The target is a hemerythrin-like domain-containing protein from Burkholderiales. Its site consists of a loop region near the N-terminus and an adjoining helical surface, where acidic side chains lie among hydrophobic ones.

Target sequence: MPNIPKWSHSLSVRNPRLDEQHIILIELSKELVELVARGPSTDEPIHRLLKEFSDYARRHDELEEGLLAANDCPTLAEHRRVHRAAEAELDRWMASASTESLDRKALVAYFQGWMEHHLTETDMPVSGYMHD

Starting design, a 70-residue minibinder: QKPPSDIAAEILRAVRRGVPPDVVEDMFDDALDNIDLDSEEGRHMYKVIRVLRKTGRQIMRKQAARAAAQ

Structure prediction before any mutation:
Amino acid sequence: MPNIPKWSHSLSVRNPRLDEQHIILIELSKELVELVARGPSTDEPIHRLLKEFSDYARRHDELEEGLLAANDCPTLAEHRRVHRAAEAELDRWMASASTESLDRKALVAYFQGWMEHHLTETDMPVSGYMHD
Amino acid sequence: QKPPSDIAAEILRAVRRGVPPDVVEDMFDDALDNIDLDSEEGRHMYKVIRVLRKTGRQIMRKQAARAAAQ
Repeated sequence: MPNIPKWSHSLSVRNPRLDEQHIILIELSKELVELVARGPSTDEPIHRLLKEFSDYARRHDELEEGLLAANDCPTLAEHRRVHRAAEAELDRWMASASTESLDRKALVAYFQGWMEHHLTETDMPVSGYMHD
Repeated sequence: QKPPSDIAAEILRAVRRGVPPDVVEDMFDDALDNIDLDSEEGRHMYKVIRVLRKTGRQIMRKQAARAAAQ
């Protein structure tokens, strides 16, 4: 399984605010995987961290979409659709955690792939439209 | 010497663990003082770390406010 990526300049979208937010999301992802590895007796602490991640990711997505719109990105609609789909997945994970029905192995696998999908597959192809 | 992005991640982790603000500020000062401003990459990383410093200060203020309310 892939590990959560280490942010480096090669993953920059050439916008310091977005780059900073990517660093924060990576660190939250690592914190989540580490928490699951500790084997808490309930899903409650995992739910709290999922909520923190989800809230931050939504604010981050809003900034990205705003920049893409301001810079006339031709694939903005597809970018928004990808963001909404990822946000819906996070909502499902939070719902599972809130009912103590979380599949912890699947959650770890999801987060180990989240930043690569977000950065490499979604953001990097349109990074030229993310400037202030 | 570590890349500036590694240092930024380490500082963020320290902030989230509640390391004292004066120690965190020293960590940021050291990171910013060691960036190569003669390169485009270095100038970009300088901006990234400055943004992260602002975020870190906000987190530390919230931590202090929570501690004072308890």

All structures and binding outcomes here are computational predictions, and none comes from an assay.

At the start, binder helix 1 runs from target K6 and W7 past I24 to the glutamates E27, E31, E34 and E52. Binder helix 3 covers the target surface around H9, P16, D19 and E20. Each step replaces binder residues in the parent, the best design so far, and is judged against it.

## Step 1: K47->M

With K47->M in helix 3, the modelled interface deteriorates sharply. The lysine rests against target P16, whereas the methionine meets target E31 and L49 in a different binding pose. An added hydrophobic side chain may encourage this other, poorer arrangement.

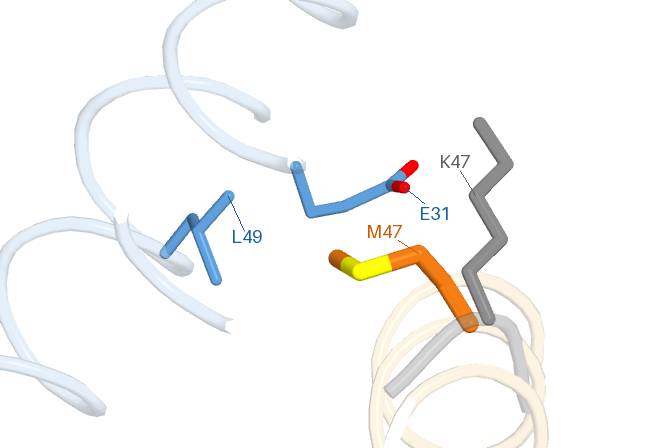
K47->M near target E31 and L49, with the old binder laid onto the new pose, the old side chain gray, the new one orange and target residues blue. Throughout, dashed lines are the polar contacts of just the one model drawn; the text goes by what most predictions agree on, which may be fewer bonds.

## Step 2: R16->N

R16->N in helix 1 is strongly disfavored by the calculation. The arginine forms salt bridges with target E31 and E52, and the variant has no reliable pose. Asparagine is neutral and probably too short to span these carboxylates.

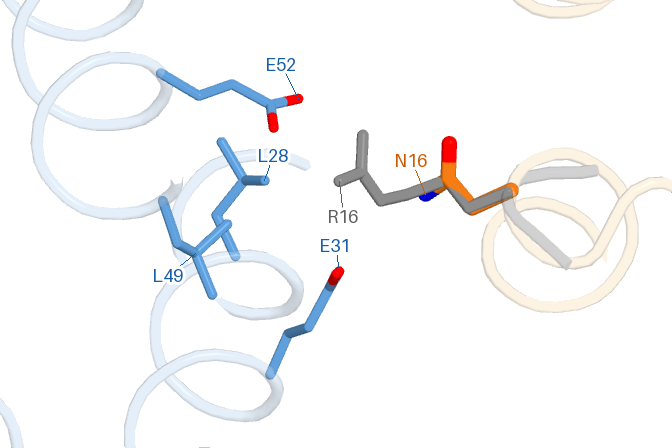
R16->N laid onto the parent's pose, with target L28, E31, L49 and E52.

## Step 3: S5->Y

S5->Y in helix 1 is superior by the score and becomes the parent. Serine touches target W7 and hydrogen-bonds to its backbone, while tyrosine keeps only the packing. A broader aromatic surface against the tryptophan may make up for the lost bond.

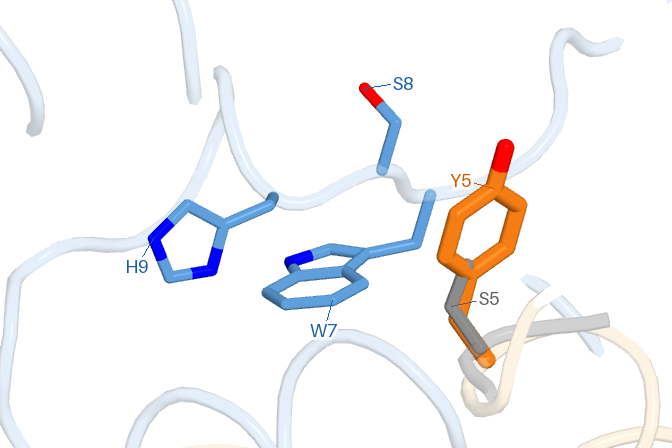
S5->Y beside target W7, S8 and H9.

## Step 4: R13->Y

The helix 1 replacement R13->Y is far inferior by the score. The parent's arginine pairs with target E27, and with tyrosine the binder cannot be placed with confidence. This acidic surface seems to need a positive charge that the ring cannot supply.

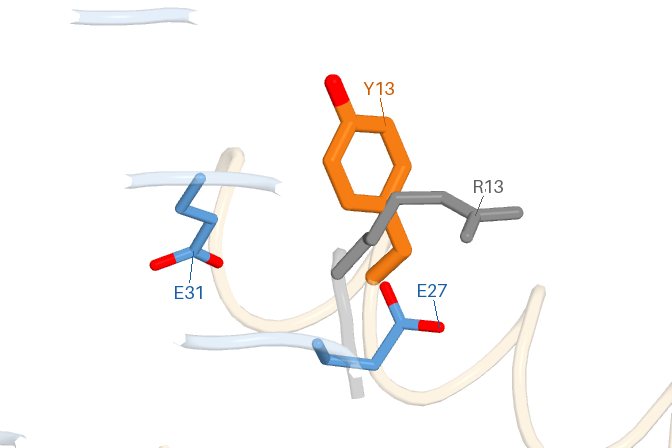
R13->Y with target E27 and E31.

## Step 5: V51->F and L52->E

Together, V51->F and L52->E in helix 3 are heavily disfavored by the calculation. Binder V51 lies against target R17 and E20, and binder L52 against target E20 and I24, but the variant finds no settled pose. The new glutamate may be repelled by target E20, or the phenylalanine may crowd the site.

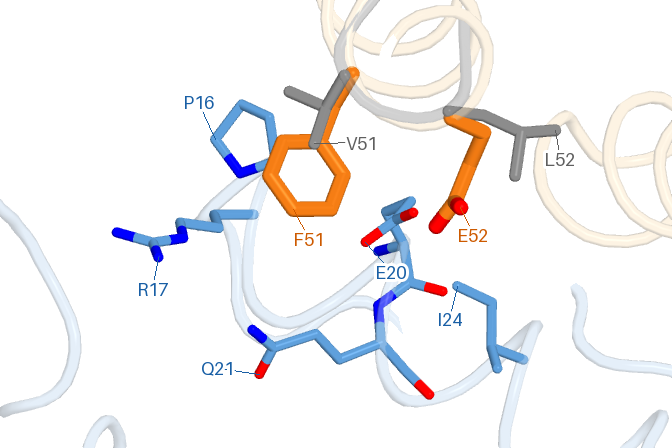
V51->F and L52->E laid onto the parent's pose, with target P16, R17, E20, Q21 and I24.

## Step 6: H44->F and M45->L

On making H44->F and M45->L in helix 3, the modelled interface deteriorates greatly. Binder H44 nestles among target H9, R14, N15 and P16 and hydrogen-bonds to target S12 and D19, while binder M45 touches target W7. The variant's placement is uncertain. Phenylalanine cannot make the histidine's hydrogen bonds, a plausible cause, though the leucine may also contribute.

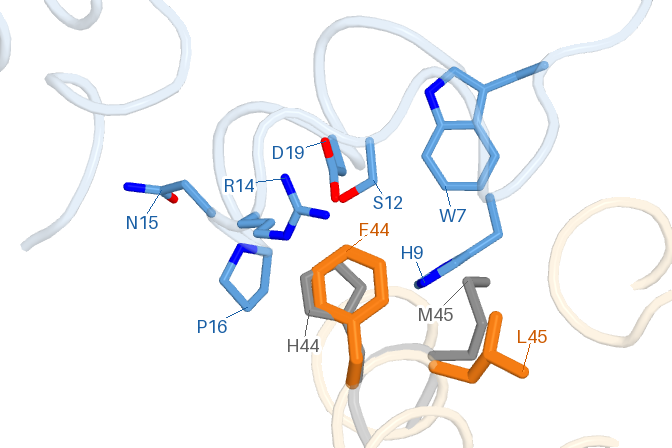
H44->F and M45->L laid onto the parent's pose, with target W7, H9, S12, P16 and D19.

## Step 7: Y5->L and R16->N

The helix 1 pair Y5->L and R16->N is much inferior by the score. The binder docks differently: position 5 leaves target W7 for I24, L28 and Y56, and position 16 trades its salt bridges to target E31 and E52 for a hydrogen bond to target E20. Given step 2, losing the arginine could be explanation enough.

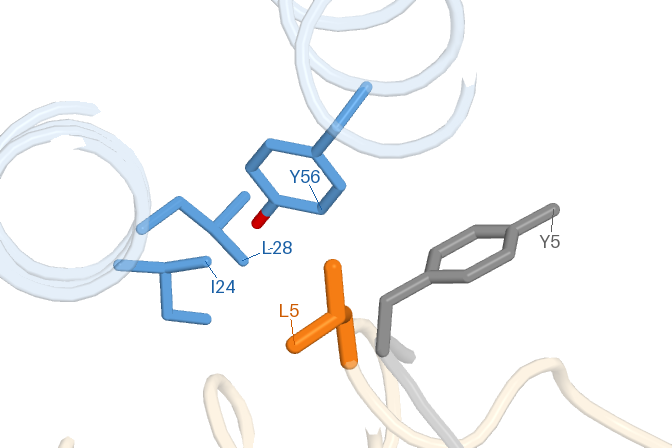
Y5->L with target I24, L28 and Y56, the old binder laid onto the new pose.

## Step 8: Y5->F and V51->R

The calculation strongly disfavors Y5->F in helix 1 combined with V51->R in helix 3. The old side chains touch target W7 and target R17 and E20 respectively, but neither new one holds a consistent contact. The pose shifts, bringing binder L52 against target I23 and breaking the salt bridge from binder R13 to target E27. Repulsion between the new arginine and target R17 is possible, although neither replacement is tested alone.

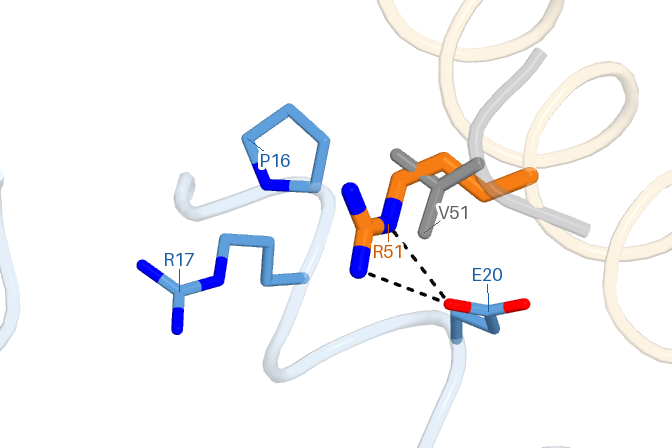
V51->R with target P16, R17 and E20.

## Step 9: H44->E

H44->E gives a design far inferior by the score. No dependable pose remains once the histidine that bonds to target S12 and D19 is gone. Glutamate would put a negative charge beside that aspartate, and it lacks a ring to fill the space along the target loop.

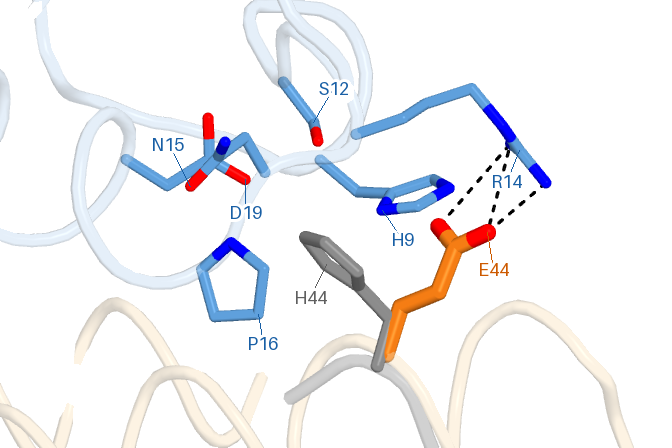
H44->E among target H9, S12, R14, N15, P16 and D19.

## Step 10: V51->E

With V51->E the modelled interface improves, and this replacement joins Y5 in the parent. Glutamate keeps valine's contacts with target R17 and E20 and also reaches target P16. Its charge may suit the nearby arginine, although no salt bridge is seen.

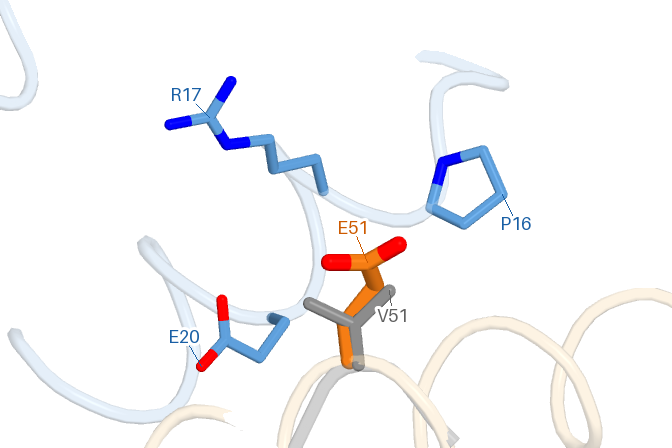
V51->E with target P16, R17 and E20.

## Step 11: R13->E and R16->N

R13->E with R16->N is disfavored by the calculation by a wide margin. The pair removes the arginines that bridge to target E27, E31 and E52, and no clear docking emerges. Helix 1 presumably loses its attraction to the acidic patch and gains a repelling charge.

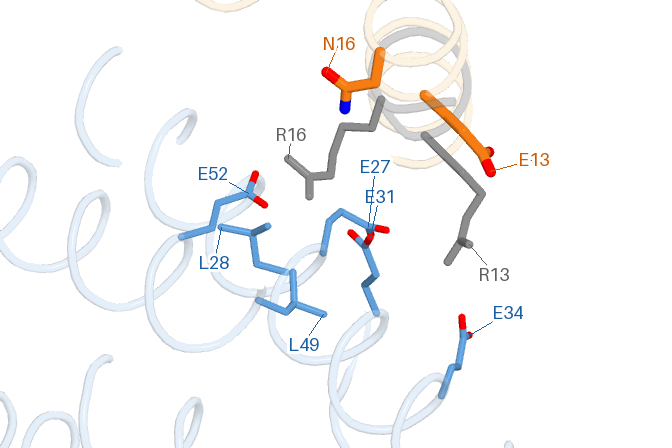
R13->E and R16->N with target E27, L28, E31, E34, L49 and E52.

## Step 12: A9->R and E41->K

After A9->R in helix 1 and E41->K in helix 3, the modelled interface deteriorates severely. In the parent, the alanine sits against target E27 and the glutamate against target H9, whereas the variant has no trustworthy pose. Arginine may be too bulky here, or too near target K6 and K30, but the charge reversal at binder position 41 could also matter.

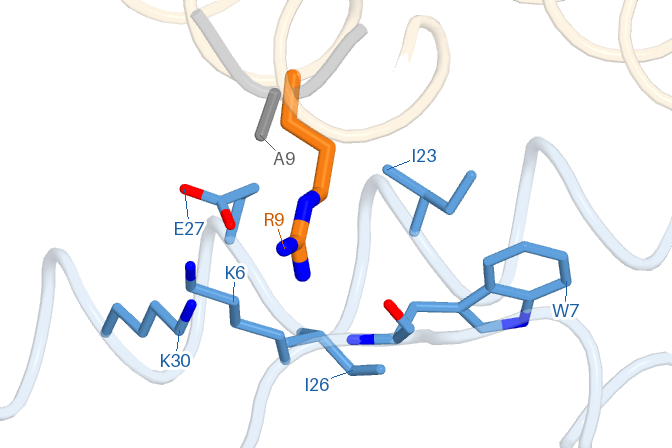
A9->R laid onto the parent's pose, with target K6, W7, I23, I26, E27 and K30.

## Step 13: E51->I and L52->F

By the score, E51->I with L52->F is greatly inferior. The parent's two residues cover target P16, R17, E20 and I24, and the variant cannot be reliably positioned. Giving up the glutamate of step 10 and fitting a rigid ring into leucine's place may both carry a cost.

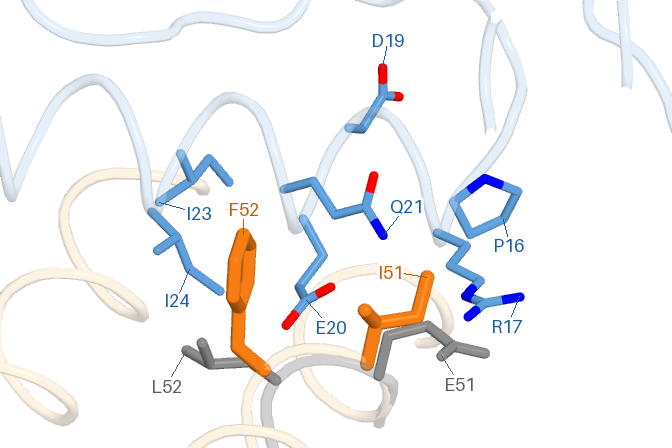
E51->I and L52->F laid onto the parent's pose, with target P16, R17, E20, I23 and I24.

## Step 14: A9->R and V48->L

A9->R, now with V48->L in helix 3, is strongly disfavored by the calculation. Valine touches target P16 and E20, while leucine touches target W7, D19, E20 and I23. The new arginine keeps alanine's contact with target E27 but presses against target K6 and lies close to target K30. Binder R16 also gains packing against target E31. Repulsion from the lysines may outweigh the added contacts, or leucine may simply fit less well.

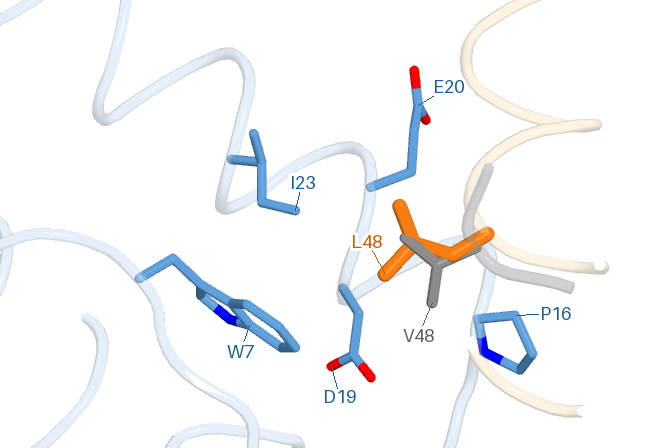
V48->L with target W7, P16, D19, E20 and I23.

## Step 15: Y5->S and T55->D

Y5->S in helix 1 with T55->D in helix 3 is favored by the calculation, and both are carried forward. Serine restores the hydrogen bond to the backbone of target W7, giving up tyrosine's contact with target S8. Aspartate stays against target I24 but exchanges threonine's hydrogen bond to target E20 for a close approach of like charges. Elsewhere, binder L12 gains target I23, and binder M45 takes over from H44 in touching target H9.

The contacts do not readily explain the gain. Tyrosine was preferred to serine in step 3, and the aspartate is not tested alone.

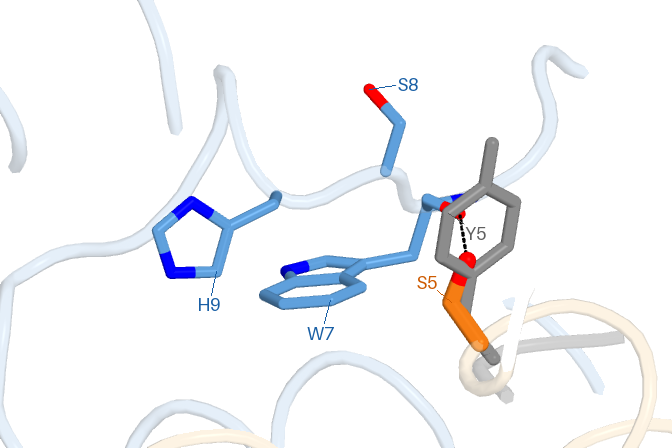
Y5->S beside target W7, S8 and H9.

## Step 16: L12->F and K47->Q

L12->F in helix 1 with K47->Q in helix 3 is about level by the score, so the parent stays. Phenylalanine keeps leucine's contacts with target I24 and E27 and swaps target I23 for L28, apparently an even hydrophobic trade. Glutamine rests on target P16 as lysine does.

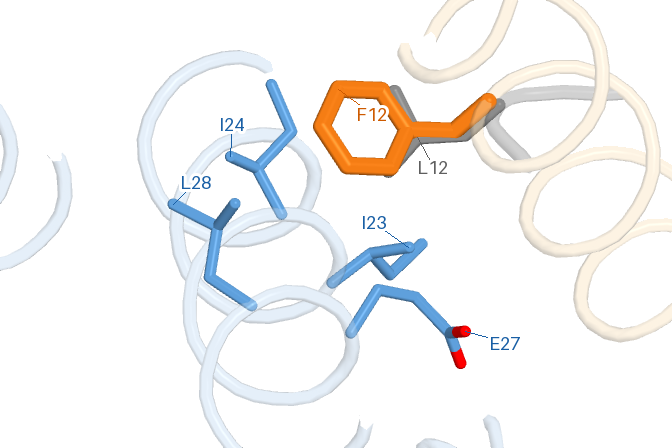
L12->F with target I23, I24, E27 and L28.

## Step 17: K47->Q

K47->Q alone leaves the modelled interface essentially unchanged in quality and is not kept. The contact with target P16 persists, while binder L12 loses touch with target I23. Taken with step 1, this suggests that polarity matters more than charge at binder position 47.

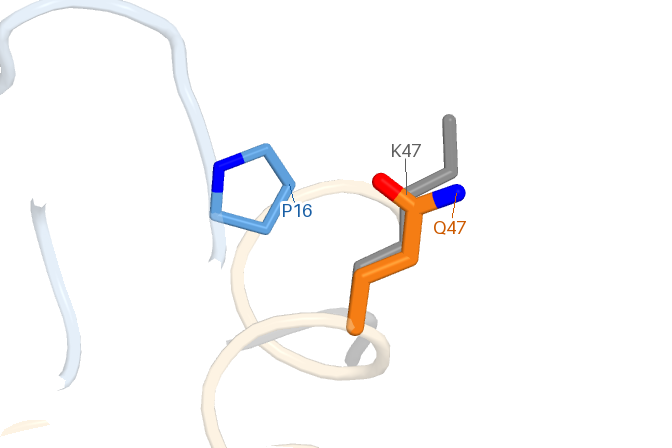
K47->Q next to target P16.

## The resulting design

The best design comes from step 15 and differs from the start only by V51->E and T55->D, since position 5 returns to serine. It is far superior to the start by the score, and its interface is predicted with confidence.

Final sequence: QKPPSDIAAEILRAVRRGVPPDVVEDMFDDALDNIDLDSEEGRHMYKVIRELRKDGRQIMRKQAARAAAQ

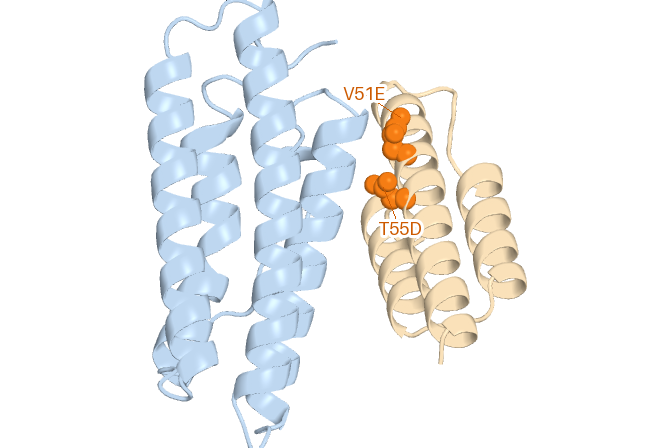
The whole final complex, with the target pale blue, the binder pale orange and side chains that differ from the start as orange spheres.

## What the target wants

On binder helix 1, the predictions favor arginines at 13 and 16, facing target E27, E34, E31 and E52. A neutral replacement at either position is enough to unsettle the pose. Binder position 12 suits a hydrophobic side chain against target I24, with leucine and phenylalanine comparable, and position 5 can meet target W7 with serine or tyrosine.

On binder helix 3, they favor histidine at 44, bonded to target S12 and D19, a polar lysine or glutamine at 47, and glutamate at 51 near target R17. Aspartate is accommodated at 55 despite the nearby target E20. Binder M45, V48 and L52 supply hydrophobic packing, with the small A9 doing so on helix 1, though these four are only changed alongside other positions.

The predictions argue against removing either arginine, or placing glutamate at 44 or methionine at 47. On the weaker evidence of paired replacements, they also discourage arginine at 9 or 51, phenylalanine at 44, and an acidic or aromatic side chain at 52.